Researcher: A lone tryptophan sits in a loop beside the strands of this site. The target is a VRR-NUC domain-containing protein from a Thermoprotei archaeon: MRRRVKNPYRKGLRFEYRVRDALAELGLLVIRCARSKGTKWGLPSYDLVAIAPGPRVYLIECKAYEGARRDPKAGECARLYNCEYVVVTPSTLKSFIERVREEVREAIQEVMG

The starting design is an 89-residue minibinder: MSLKDELKFAAEQLLKKAKTSKDPKKREIIKEIVDIVLNEDFDDFIDVLKKIQKLVQKLEKVDDDEDSDIGKLIAPVLIALANLYRANK

The predicted pose of the binder on its target:
């Protein structure tokens, strides 16, 4: 007999929380966004919005599998609003977090200096 | 449309959505976020981020729905705020 989980398990959602938590540990303000098809601002659907000191804004799609396609329209929209569009996968998460960590350090140093 | 007008518009949409909530705690938290965003001095953006982060964390505890529309409305407010702060640096 196959066991069924009472609450649906979502691999993508669990990876999304992992990315959110890693960014929050770096001190970023991170908002989870429900999936949306055409926001009022014309922004594509993003999983997370993260705000770093500086300020710097990341519009993030979280993909729990490799081979995710980057949406060129999403990148164009992000640049229009002075944000950076990022697709994060398990293989790119570490490098993305290290880049953000460095940028946060630089922004804090600039304020303190 | 100015960056300040963009921020005001986004904040008004967020407040409009908050009025449909039957939970007075959720409405009050959202009002508090909007008050900070519309009335804060830009002298310390890191402090503004910390204040909003605490309120967002409180809101997540009250709002247990993964598919909540609130996040979709907060994000434009924060994007507009970041752009306004950037322009005033």

Modeller: All structures and binding outcomes here are computed, not measured. Binder helices 3 and 4 cover the target's hydrophobic L29, I31, V49 and I51, reaching its loops at W41 and P55.

Researcher: Take binder changes F to Y at position 9, in helix 1 without steady contact, and I to V at position 52, in helix 3 against target L29. Does this mutant bind more poorly, as my colleague thinks?

Modeller: No, predicted binding is comparable, so the start remains the incumbent, our best so far. The tyrosine reaches target K40 and the valine still meets L29, perhaps making the lost methyl dispensable.

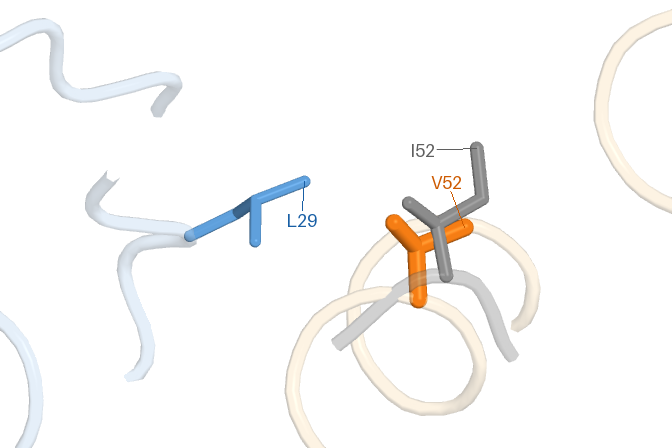
I to V at position 52 by target L29, with the old side chain gray, the new orange and the target blue. The close-ups each come from a single predicted structure, whose polar contacts are dashed; the text goes by what most predictions agree on, which may be fewer bonds.

Researcher: Binder Q53, in helix 3, hydrogen-bonds to the target's L28 backbone and touches L29. Would Q to V at position 53 be worth keeping?

Modeller: No, predicted binding declines sharply. Valine still touches target L29, but its side chain cannot hydrogen-bond, which probably removes an anchor.

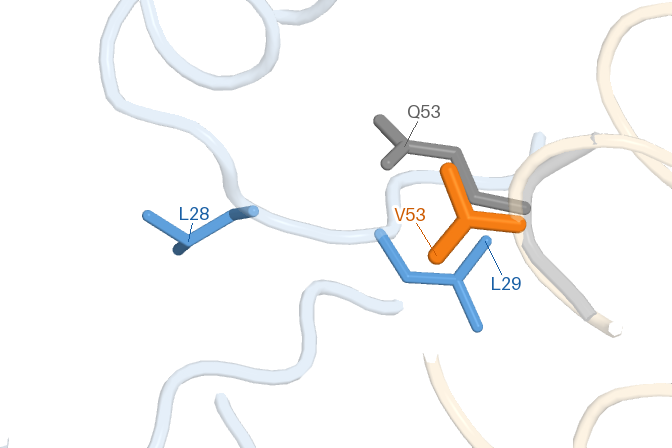
Q to V at position 53, with target L28 and L29.

Researcher: Binder N83, in helix 4, hydrogen-bonds to target N82 and the Y81 backbone. Which way does binding move with N to K at position 83?

Modeller: Far downward, in the prediction. Lysine only grazes target Y81 and makes neither bond, likely being too long for this spot.

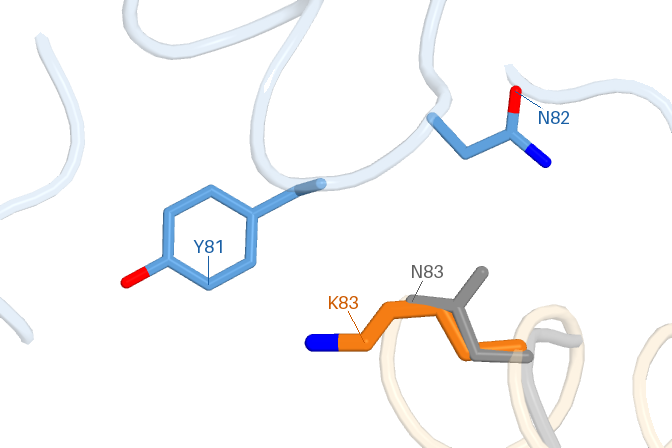
N to K at position 83, with target Y81 and N82.

Researcher: Predict the consequence of D to K at position 67, a loop residue brushing target A34, with A to Y at position 82, in helix 4 against target P55.

Modeller: Much weaker engagement is expected. The lysine finds no steady partner. The tyrosine adds contacts, including target R56 and V57, but binder R86 and K89 lose backbone bonds to target P55 and G54. The ring may wedge the helix away.

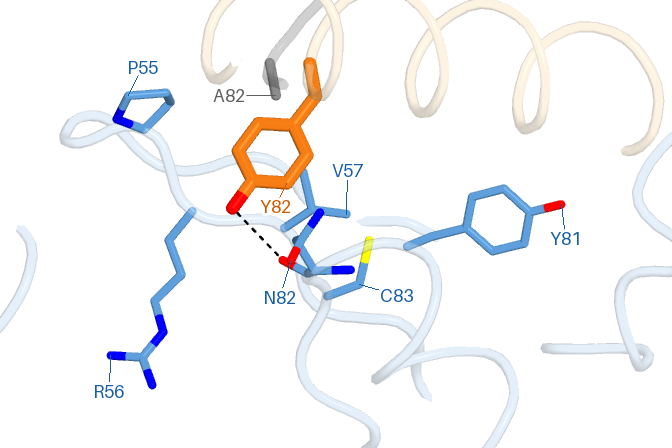
A to Y at position 82, with target P55, R56, V57 and N82.

Researcher: In helix 4, take K to I at position 72, which touches target S36, and I to R at position 79, which touches target C83. Is binding poorer than the incumbent's, comparable or stronger?

Modeller: Far poorer, by prediction, and no reliable pose emerges. Burying arginine's charge is a plausible cause, though the changes are not separated.

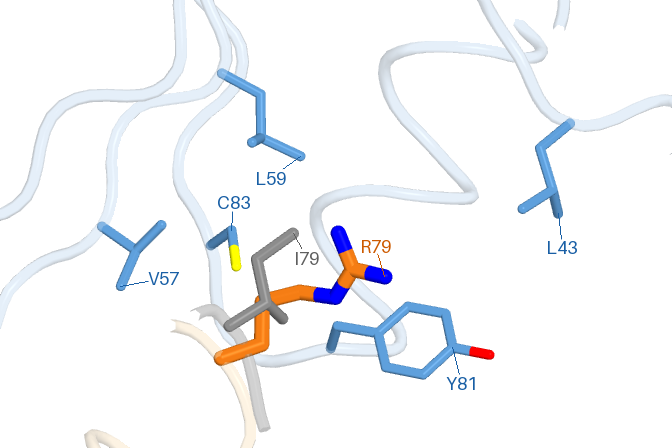
I to R at position 79, with target L43, V57, L59, Y81 and C83.

Researcher: Would S to A at position 68 with K to E at position 72 be worth adopting? In helix 4, the serine skims target A34 and the lysine meets S36.

Modeller: Not especially; modelled binding barely changes, and the incumbent stays. Alanine rests on target A34 and R35, while glutamate hydrogen-bonds to S36 and touches T39. This edge seems adaptable.

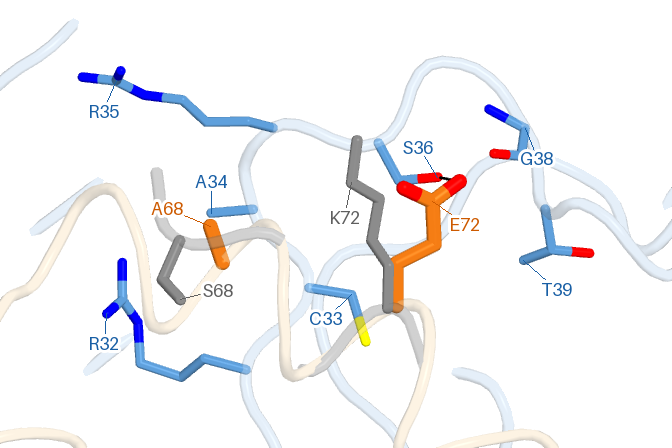
K to E at position 72 and S to A at position 68, with target A34, R35, S36 and T39.

Researcher: Which direction does binding take with E to I at position 6 and G to A at position 71? The helix 1 glutamate grazes target W41, and the helix 4 glycine grazes target I31, R32 and C33.

Modeller: Steeply downward, as computed. Isoleucine has no steady contact, and alanine grazes the same residues as glycine. The contacts don't explain the drop, though the added methyl might crowd the target.

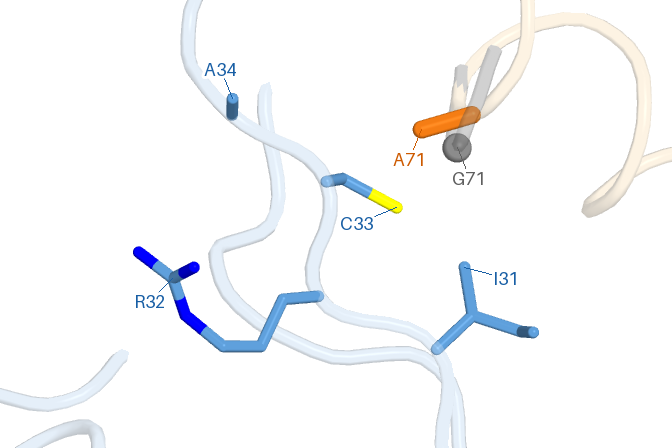
G to A at position 71, with target I31, R32 and C33.

Researcher: Binder P76, in helix 4, lies against target W41. What do you predict for P to L at position 76?

Modeller: Much stronger predicted engagement, making this mutant the incumbent. Leucine touches target W41 and L43, and binder D69 gains a salt bridge with target K40, although binder N83 loses its bond to target N82. Leucine probably fills the hydrophobic space better while restoring the helical backbone hydrogen bond that proline cannot donate.

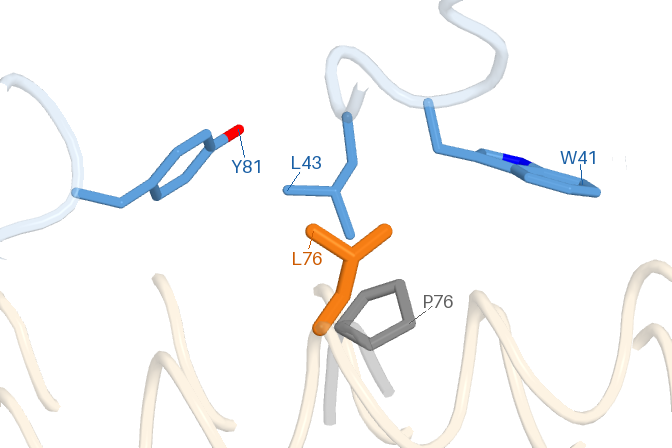
P to L at position 76, with target W41, L43 and Y81.

Researcher: Consider L to M at position 76, replacing that leucine, with I to E at position 79, now against target L43, Y81 and C83. My colleague asks whether binding weakens or strengthens.

Modeller: It is predicted to weaken greatly, leaving no trustworthy pose. Both mutants with a charge at position 79 behave this way, suggesting it needs a hydrophobic residue, though methionine may contribute.

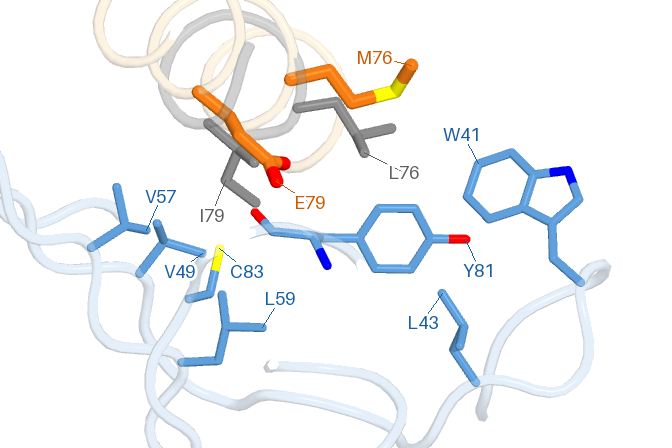
I to E at position 79 and L to M at position 76, with target W41, L43, Y81 and C83.

Researcher: Would A to F at position 82, where alanine meets target P55, be worth keeping?

Modeller: No, computed binding falls sharply. The ring reaches target R56, V57, N82 and C83, but binder R86 loses its hold on target P55. As with tyrosine, bulk here seems to displace useful neighbours.

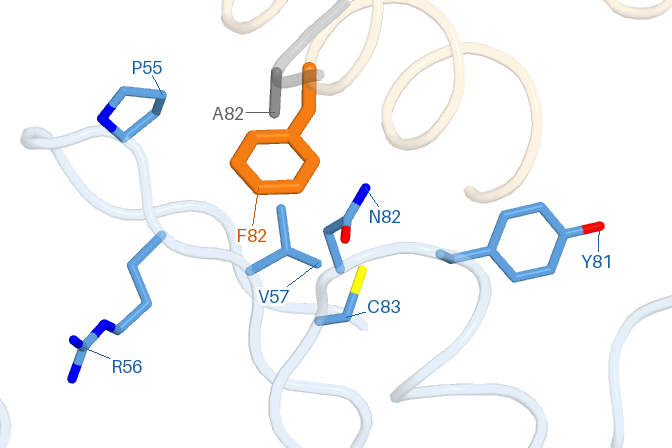
A to F at position 82, with target P55, R56, V57, N82 and C83.

Researcher: Binder L73, in helix 4, leans on target W41. Where does binding go with L to V at position 73?

Modeller: Downward, by prediction. Valine hardly reaches the tryptophan, and binder S68 and K72 lose contacts along that target loop, so leucine's length probably helps hold it.

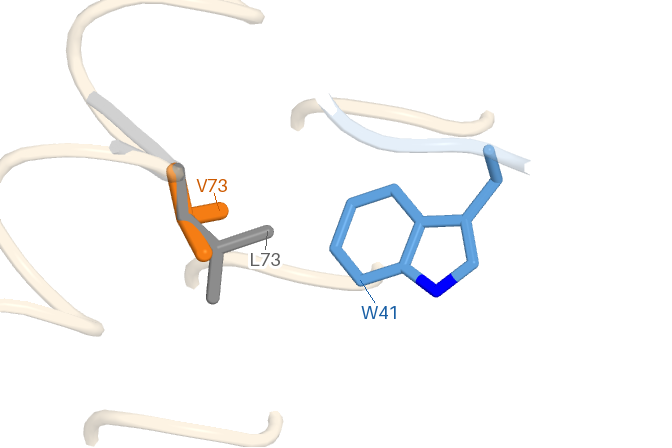
L to V at position 73, with target W41.

Researcher: Binder F45, in helix 3, contacts target I51, P53 and P55. Predict the effect of F to Y at position 45.

Modeller: Weaker engagement is expected. Of those partners, tyrosine keeps only P55. Its hydroxyl may suit this nonpolar patch poorly and shift the ring.

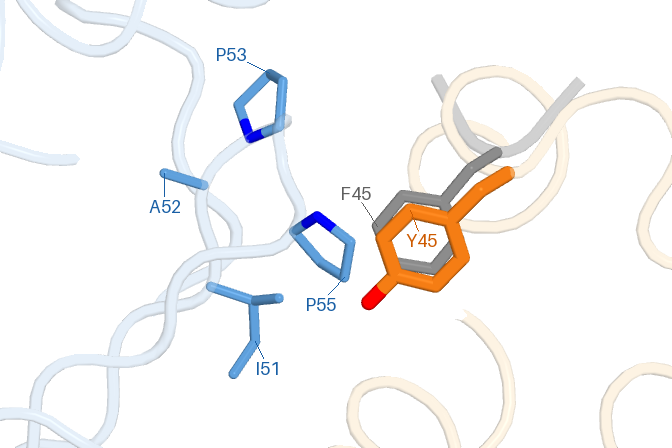
F to Y at position 45, with target I51, P53 and P55.

Researcher: Take L to M at position 49, in helix 3 on target L29, I51 and P53, with A to F at position 75, in helix 4 on target V49. Does this mutant bind worse or better than the incumbent?

Modeller: Far worse, as modelled. Methionine touches target I51 and A52 but loses L29 and P53. Phenylalanine spreads over target I31, R32, C33, L48 and V49, possibly propping the helix away. Either change could be responsible.

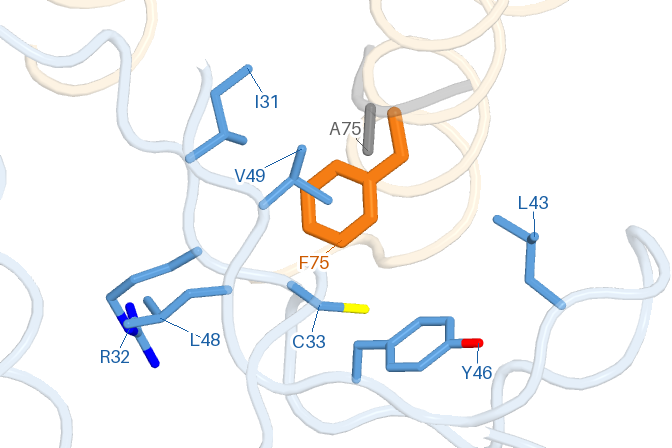
A to F at position 75, with target I31, R32, C33, L48 and V49.

Researcher: Binder L78, in helix 4, covers target L29, I31 and I51. Is L to V at position 78 worth adopting?

Modeller: Not especially; predicted binding is about level, so leucine stays. Valine loses target I31 but keeps L29 and I51, which apparently suffices.

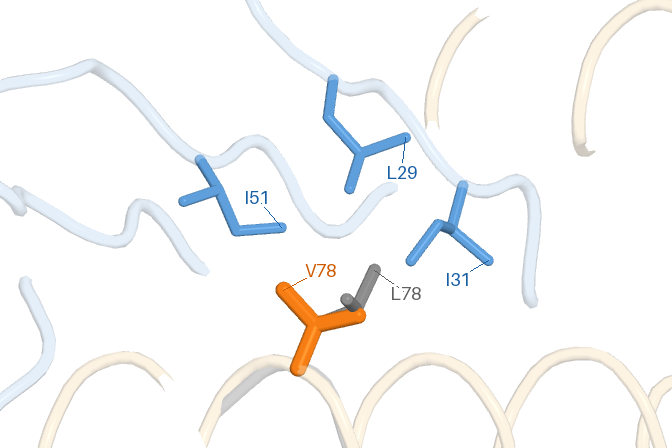
L to V at position 78, with target L29, I31 and I51.

Researcher: Which way does binding move with I to L at position 52 and Q to K at position 53? Both old residues touch target L29, and the glutamine bonds to the L28 backbone.

Modeller: Upward, in the prediction, and both changes join the incumbent. Leucine only brushes target L29, while lysine lies along L28 and L29 and bonds to the A24 and L28 backbones. Its positive tip may suit the carbonyls ending that target helix, though neither change is isolated.

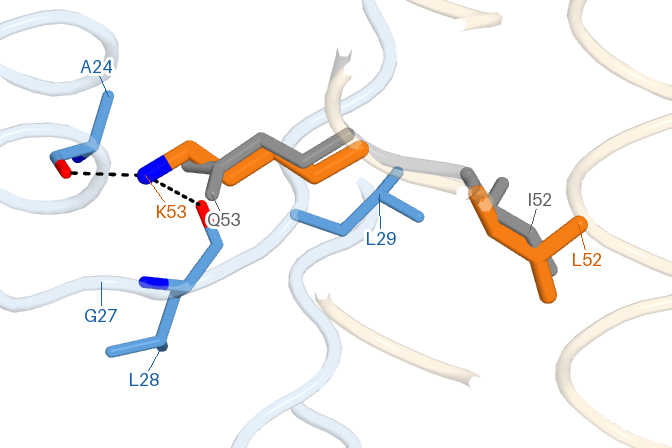
Q to K at position 53 and I to L at position 52, with target A24, L28 and L29.

Researcher: Predict the consequence of S to E at position 68 and I to P at position 74, in helix 4. The serine now bonds to the target's R35 and S36 backbones, and the isoleucine touches target I31.

Modeller: Much weaker engagement is expected. Glutamate loses those bonds and merely skims target S36, while proline scarcely reaches I31. Proline may also distort the helix, so both could contribute.

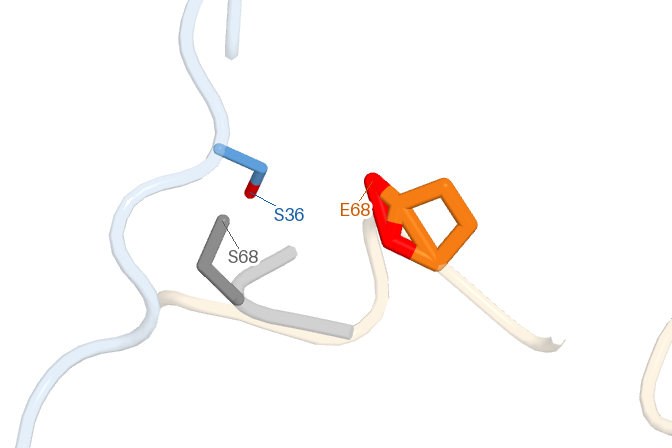
S to E at position 68 near target S36, with the old binder laid onto the new pose.

Researcher: Which design is best overall?

Modeller: The one carrying P to L at position 76, I to L at position 52 and Q to K at position 53. It has a confidently modelled interface and far better predicted binding than the start: MSLKDELKFAAEQLLKKAKTSKDPKKREIIKEIVDIVLNEDFDDFIDVLKKLKKLVQKLEKVDDDEDSDIGKLIALVLIALANLYRANK

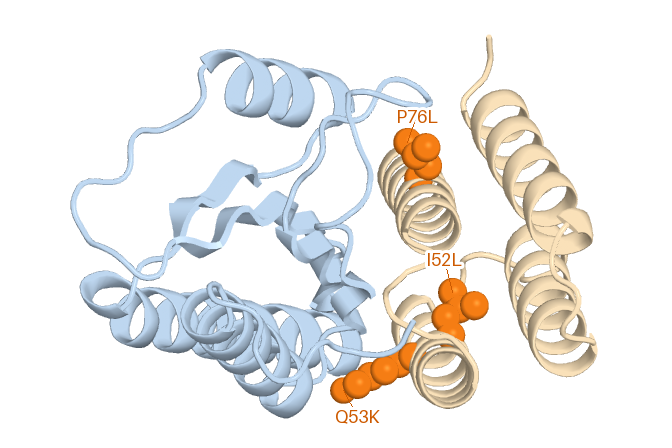
The final complex, with the target pale blue, the binder pale orange and side chains differing from the start as orange spheres.

Researcher: What does this target want from a binder?

Modeller: The predictions favor a hydrophobic face, with binder F45 and L49 over the target's strands, L73 and L76 against its tryptophan, and I79 alongside. Binder positions 52 and 78 tolerate valine. Around that face, they favor hydrogen bonds to the target's backbone from binder K53, N83 and R86.

Binder position 82 is best kept small, as perhaps are 71 and 75, where the evidence comes from paired changes. The predictions argue against a hydroxyl on the ring at 45 and, less directly, against charge at 79, proline within helix 4, and bulk that adds contacts at the expense of existing hydrogen bonds.